The starting design was a 73-residue helical minibinder that rested two of its helices against the loops of a low-complexity protein from Planktothricoides. All structures were predicted, and all outcomes were scored from those models rather than measured.

Target, possibly a single domain: MGDRRRLVWEIVNQQAEGANLEGVNLAGANLKGANLEAAYLKNATLDNAKLENANLTGANLMNANLQRATLKQAKLISATLKGANLANADLEAANLYIANLRDAQLQGINLKDANVQGAILPGGESKEAFDESDESDESDESDESDESTSN

Starting binder: MIKFITEEMIEEIIKKLKDPDQKAALQKLLKRIGLSPDASPEEILEKVKEGGEKNEDYEDFLETLLQLYKEVQ

In silico complex, binder last:
């Protein structure tokens, strides 16, 4: 819709630092490089959003849906992601210094080269080397892969 | 786990943050809860006390402040 496209344009071009974006639908939006410092994004829908290089320092992303979002090189310093859904999100090289990830869903997340120093993990512990590679999380069964028997 | 912070601990955070990114992190955290980026330790402590444990945004703020205190030790 035009209203959503206008909101995205405003975020990217007019600095949304401190903006109240609680509960907004930004699914799939292109927010690369946006300045969202200290923004209120609680309960926002950001699944599949493109947030590469965005600045989310201090942002409130509590309970936000970030499934499959791309956050490569994003700044998430001191952001709260409590309860957020980050399943399959790509946070390669993101800066999560002292971010709060308590209760977040991290299945399939990519944290390669991310800075997780001081971050509070889903169980409430600090993790200084979260990216120890132990990803034995095989996928579930996506095997209906195609069932497109109708192909 | 300790769930309170003193004015002296907040002073220590402010004094020991030398990395510009860490200073910006504190300033944006303060802005998120309605404080000036130049808020004094006393103002910060009062904000923590006002929120108490019944407001999840202030509980998150306290958790993050305590984590930052640990990081500057």
């Amino acid at each position: 819709m035009g209203d959503r496209r206008r909101l995205v344009w405003e975020i990217v071009n007019q600095q949304a630092e401190g903006a109240n974006l609680e509960g907004v639908n930004l699914a799939g939006a292109n927010l690369k490089g946006a300045n969202l410092e200290a923004a209120y994004l609680k309960n926002a829908t950001l699944d599949n959003a493109k947030l590469e290089n965005a600045n989310l320092t201090g942002a409130n992303l509590m309970n936000a849906n970030l499934q499959r979002a791309t956050l490569k090189q994003a700044k998430l310093i001191s952001a709260t992601l409590k309860g957020a859904n980050l399943a399959n999100a790509d946070l390669e090289a993101a800066n999560l210094y002292i971010a709060n990830l308590r209760d977040a869903q991290l299945q399939g997340i990519n944290l390669k080269d991310a800075n997780v120093q001081g971050a509070i993990l889903p169980g409430g512990e600090s993790k200084e080397a979260f990216d120890e590679s132990d990803e034995s999380d095989e996928s579930d069964e996506s095997d209906e892969s195609d069932e497109s028997t109708s192909n | 786990m300790i769930k309170f912070i003193t004015e002296e601990m907040i002073e220590e955070i402010i004094k020991k943050l030398k990395d510009p990114d860490q200073k910006a992190a504190l300033q944006k955290l303060l802005k998120r809860i309605g404080l000036s980026p130049d808020a004094s330790p006393e103002e910060i402590l009062e904000k923590v006390k006002e929120g108490g444990e019944k407001n999840e945004d202030y509980e998150d703020f306290l958790e993050t402040l305590l984590q930052l205190y640990k990081e500057v030790q």

On binder helix 2, Q22 met target Y97, K28 and K31 faced an acidic patch formed by target E17 and E37, and R32 hydrogen-bonded to the target backbone. Helix 4 ran from target K42, past T80 and N100, to a largely nonpolar surface around I98 and I120.

## Variant 1: D21E, D60E, Q67E

Three binder residues became glutamate. D21 had grazed target K75 and I77, D60 had hydrogen-bonded to T80 and N100, and Q67 had lain against I98 and I120 while bonding to the G118 backbone. The modelled interaction got much weaker, and no reliable binding arrangement emerged. Extra length at position 60 or charge near the isoleucines may have interfered, but these effects were not separated.

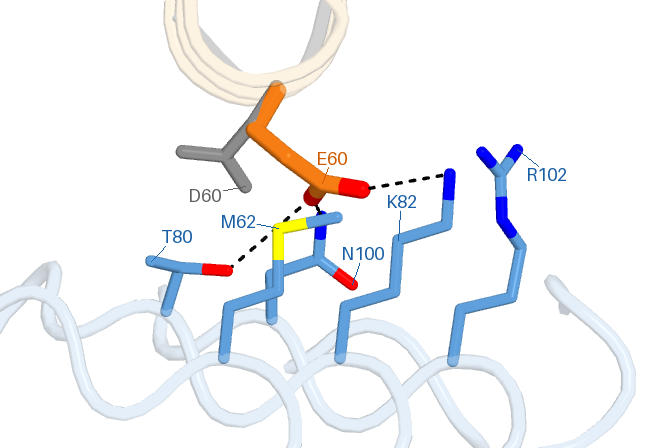
Binder D60E, with the old side chain in gray and the new in orange, near target T80, K82 and N100 in blue. Throughout, dashed lines are the polar contacts of just the one model drawn; a bond that most other predictions lack is treated as absent in the text.

## Variant 2: D21N

Binder D21, only loosely touching target K75 and I77, was replaced by its neutral amide. Predicted affinity was higher, and this variant became the reference. N21 hydrogen-bonded to target N95 and rested against Y97. Asparagine can donate hydrogen bonds as well as accept them, and is cheaper to shield from water than aspartate, which probably suited this site.

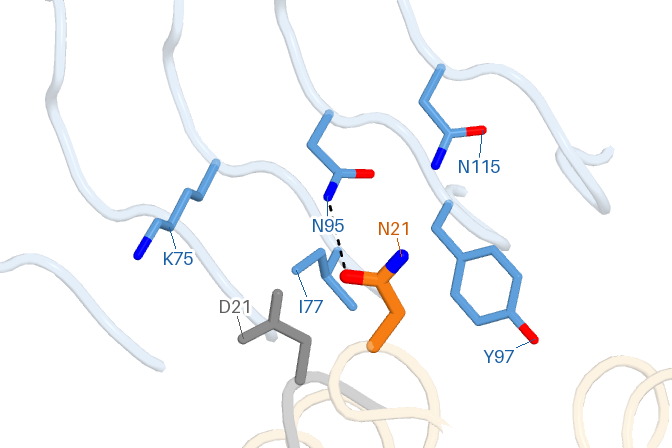
Binder D21N beside target K75, I77, N95 and Y97.

## Variant 3: R32K, D60N, L66I

In the reference, binder R32 bonded to the backbone of target G58 and A59, D60 bonded to T80 and N100, and L66 had no persistent partner. Replacing all three was predicted to be very harmful. The binder could not be placed with certainty, leaving it unclear which of these conservative changes mattered.

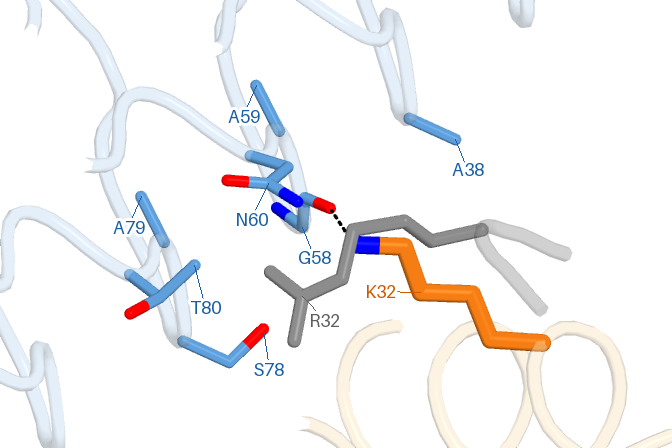
Binder R32K near target G58, A59 and N60.

## Variant 4: Q22S, R32Q, L68V

These replacements shortened binder Q22, which had hydrogen-bonded to target Y97, R32, which had reached the G58 and A59 backbone, and L68, which had touched I98. The variant was far inferior by the score and had no dependable placement. Shorter side chains may have loosened both helices at once.

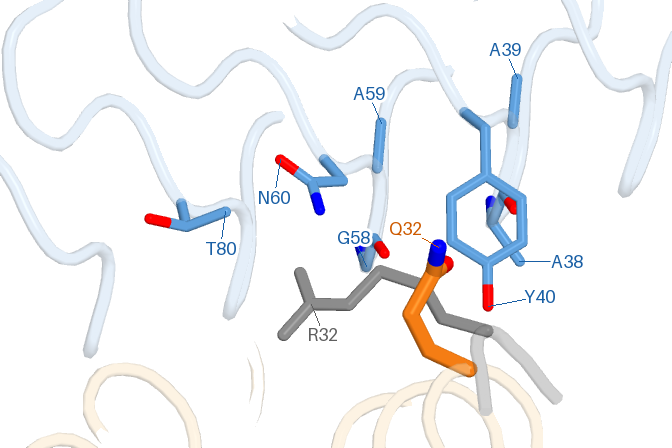
Binder R32Q with target A38, Y40, G58 and A59.

## Variant 5: L29Q, R32K

Binder L29, which brushed target S78, became glutamine, while lysine replaced R32 at the target backbone. Predicted affinity was much lower, with no trustworthy complex to inspect. Lysine cannot span as many hydrogen-bond acceptors as arginine, which might have mattered in this background, although losing the leucine could also have contributed.

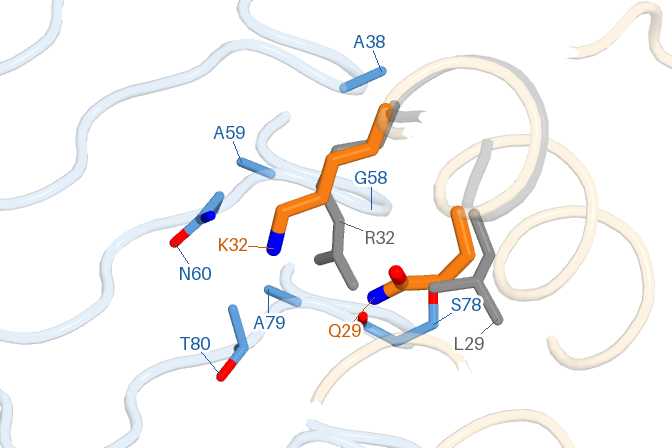
Binder R32K and L29Q, overlaid on the earlier design's pose, near target G58, A59 and S78.

## Variant 6: R32E, E56P, E71N

The charge of the binder's backbone-binding R32 was reversed. Proline replaced E56, the salt-bridge partner of target K42, and asparagine replaced E71, which had contacted Y97, I98 and Q117. The combination greatly weakened the modelled interaction and left the binder's position unresolved. Glutamate cannot donate hydrogen bonds to backbone carbonyls and proline can disturb a helix, so several causes were plausible.

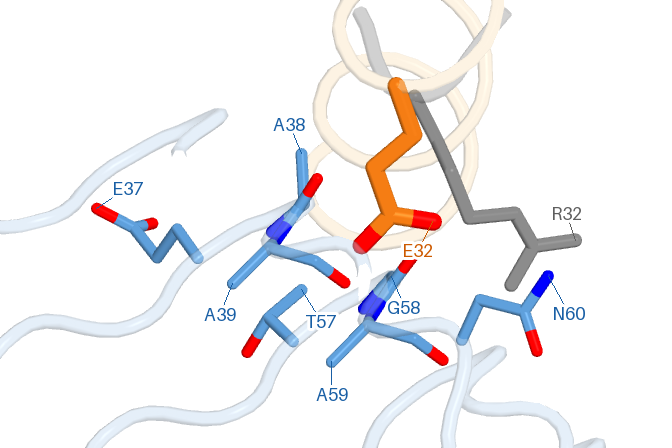
Binder R32E, superimposed on the earlier design's pose, near target E37, G58 and A59.

## Variant 7: A24L, R32Y, D60N

Before replacement, binder A24 skimmed target T57, R32 bonded to the G58 and A59 backbone, and D60 bonded to T80 and N100. By the score, the variant was far inferior to the reference. L24 made only marginal contact, and binder N60 kept both hydrogen bonds. Y32 lay against target Y40 and bonded to target N60, but the backbone bonds disappeared, as did the salt bridge from binder D57 to target K42. Those losses may have contributed.

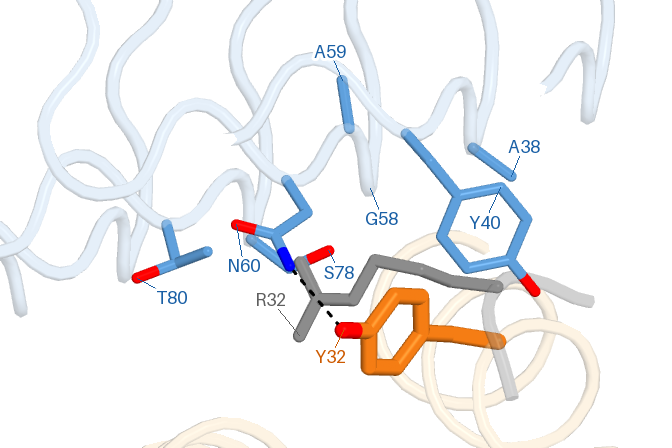
Binder R32Y among target Y40, G58 and N60.

## Variant 8: D60N

Binder D60, which touched target M62 and hydrogen-bonded to T80 and N100, became asparagine with no other change. This was predicted to be very harmful, and no well-defined complex resulted. The reference apparently depended on this carboxylate, perhaps through attraction to nearby target K82. D60N could therefore have sufficed to cause the declines in variants 3 and 7.

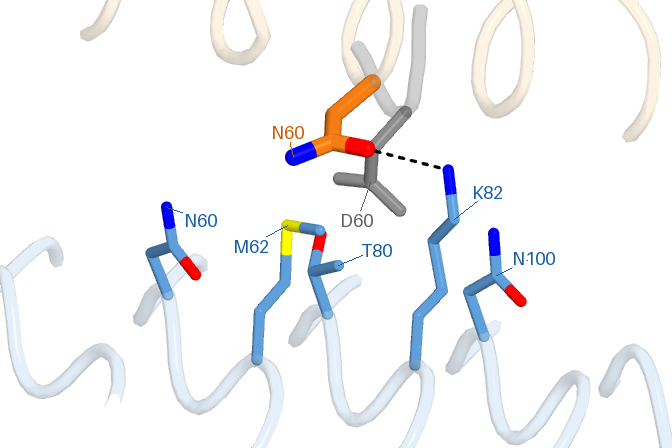
Binder D60N facing target M62, T80, K82 and N100.

## Variant 9: K28V, D60N

D60N was combined with valine in place of binder K28, which had formed salt bridges with target E17 and E37 and touched T57. The modelled interaction got much stronger, and both replacements entered the reference. V28 nestled against target E37, A38, T57 and G58, while binder K31 gained a salt bridge to E37. Binder N60 rested on target T80 and hydrogen-bonded to K82.

Only K28V distinguished this variant from variant 8, so valine accounted for the reversal. Its compact nonpolar side chain probably seated helix 2 better than a flexible lysine. Whether D60N now helped or was merely tolerated remained unknown.

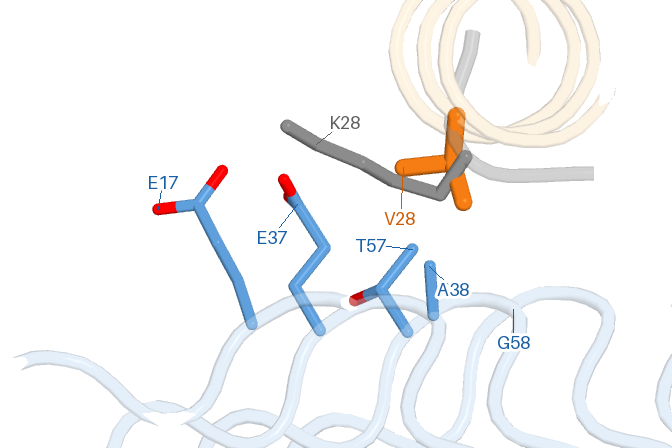
Binder K28V beside target E17, E37, A38, T57 and G58.

## Variant 10: G51L

Leucine replaced binder G51, a loop residue without lasting target contact. The change was predicted to be harmless but offered no clear gain and was not kept. L51 did not engage the target either, which probably explained the result despite some shifted contacts elsewhere.

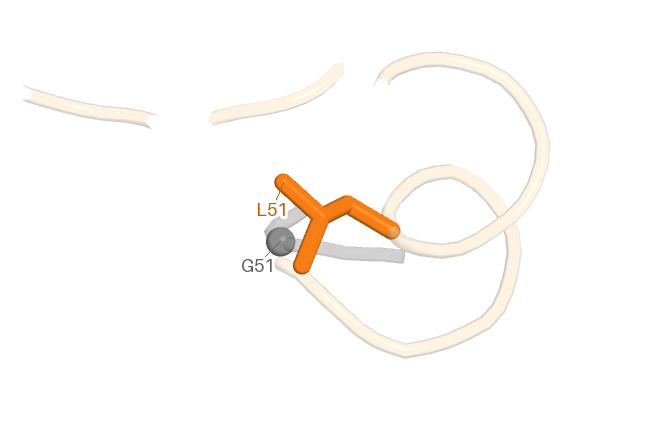
Binder G51L, with no target residue close enough to be drawn.

## Variant 11: R32K, E63D, L66I

Binder R32 now bonded to target Y40 and the backbone of A38, A39 and G58. E63 engaged target K82 and N100, while L66 remained outside the interface. With all three replaced, predicted affinity was higher, and the variant became the reference.

K32 kept contact with A38 and the G58 backbone bond, D63 kept both partners, and I66 found none. These contacts did not explain the gain, and no single replacement could be credited. Lysine had accompanied large declines in variants 3 and 5, so its acceptance here may have depended on V28.

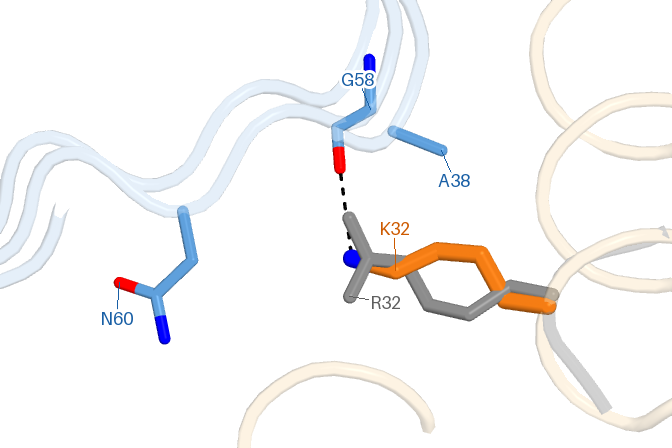
Binder R32K near target A38, G58 and N60, with the old binder laid onto the new pose.

## Variant 12: L17I, L29Q, G51L

Binder L17, L29 and G51, none in steady contact with the target, were replaced together. The modelled interaction was essentially unchanged, and the reference stood. Q29 added a hydrogen bond to target S78, but salt bridges from binder K31 to target E37 and from binder D63 to target K82 were lost. Gains and losses may have cancelled.

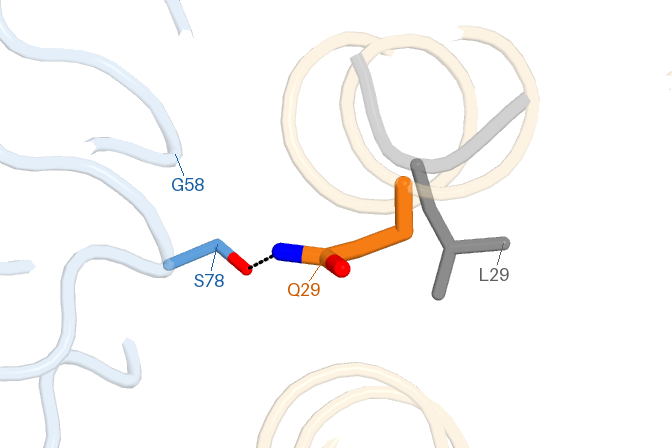
Binder L29Q next to target G58 and S78.

## Variant 13: A25N, K32Y

Asparagine replaced binder A25, which lightly touched target I77, S78 and I98, and tyrosine replaced K32 at target A38 and G58. Predicted affinity was far lower, and the binding geometry was uncertain. A larger polar residue may have fitted poorly beside the isoleucines. Tyrosine at position 32 had also lacked the backbone bonds in variant 7, so either change could have been responsible.

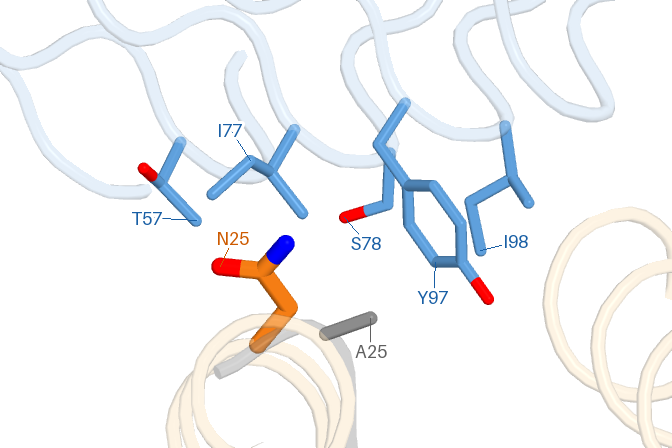
Binder A25N, placed on the earlier design's pose, near target I77, S78 and I98.

## Variant 14: E42K

Binder E42, on helix 3 and without a regular target partner, became lysine. The variant was about level with the reference by the score and was not carried forward. The lysine also stayed clear of the target, suggesting that charge here mattered little.

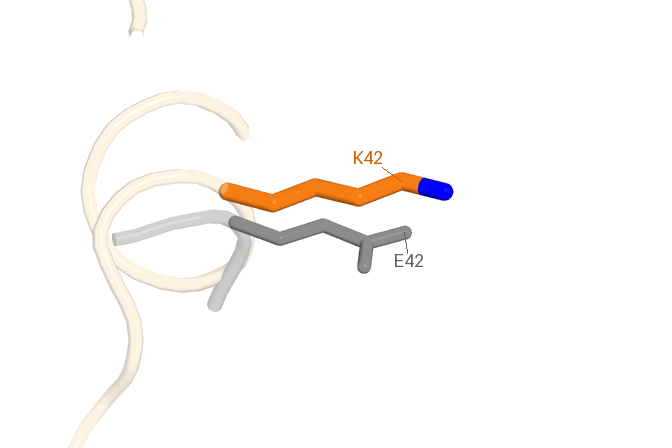
Binder E42K, with no target residue within drawing range.

## Variant 15: Q22N, A25I

Binder Q22, which lay against and bonded to target Y97, was shortened, and A25, near I77, S78 and I98, was enlarged. The pair was predicted to be very harmful. I25 pressed against I77 and Y97, but N22 scarcely reached Y97, and binder N21 lost its contacts with target N95 and Y97. Added bulk, reduced reach or both probably disrupted this cluster.

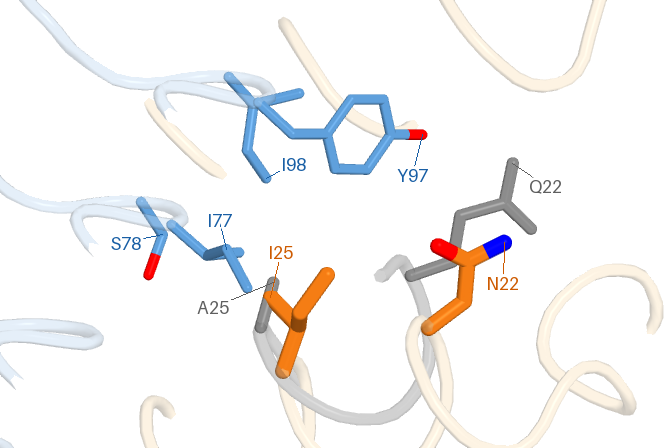
Binder A25I and Q22N with target I77, S78, Y97 and I98.

## Variant 16: V28I, Q67R, E71Q

Binder V28 had touched target E37, A38 and T57, Q67 had met I98, I120 and the G118 backbone, and E71 had bonded to Y97 and Q117. Their replacement made the modelled interaction weaker. Q71 preserved the glutamate's contacts, and I28 traded A38 for G58. R67 stayed against the isoleucines but lost the G118 bond, and binder D63 lost its salt bridge to target K82. These polar losses offered a possible explanation, though no replacement was tested alone.

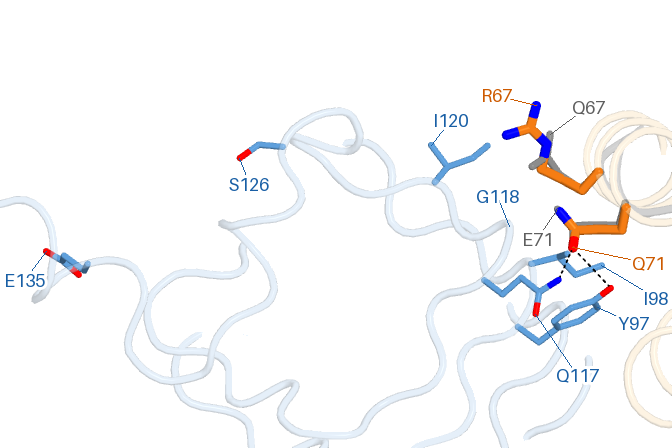
Binder E71Q and Q67R near target Y97, I98, Q117, G118 and I120.

## The design and its target

Variant 11 was the best overall, with much higher predicted affinity than the start and a confidently modelled interface. It carried D21N, K28V, R32K, D60N, E63D and L66I.

Final binder: MIKFITEEMIEEIIKKLKDPNQKAALQVLLKKIGLSPDASPEEILEKVKEGGEKNEDYENFLDTLIQLYKEVQ

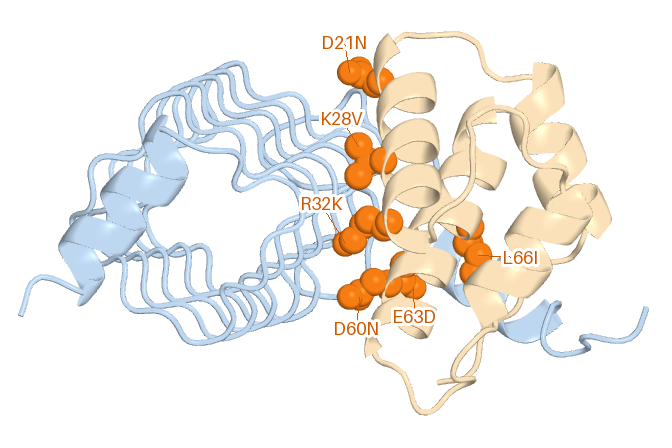
The whole final complex, with the target in pale blue, the binder in pale orange and side chains that differ from the start as orange spheres.

On binder helix 2, the predictions favored neutral amides, N21 and Q22, against target N95 and Y97, and a compact nonpolar V28 against A38 and T57. D21N and K28V were the best-isolated gains. The favored design also used K31 to pair with target E17 and E37, and lysine at position 32 to reach the G58 backbone, as arginine had done.

On helix 4, it placed acidic E56 and D63 against target K42 and K82, respectively. Q67, L68 and E71 covered the target surface around Y97, I98 and I120, with hydrogen bonds to G118 and Q117. Binder position 60 carried a short polar residue, with asparagine favored only alongside V28.

The predictions argued against D60N while K28 remained. Less firmly, because the replacements came in groups, they disfavored enlarging A25, shortening Q22, removing the positive charge at position 32 or introducing a charge at position 67. Replacements away from the interface at binder positions 42 and 51 offered no predicted benefit.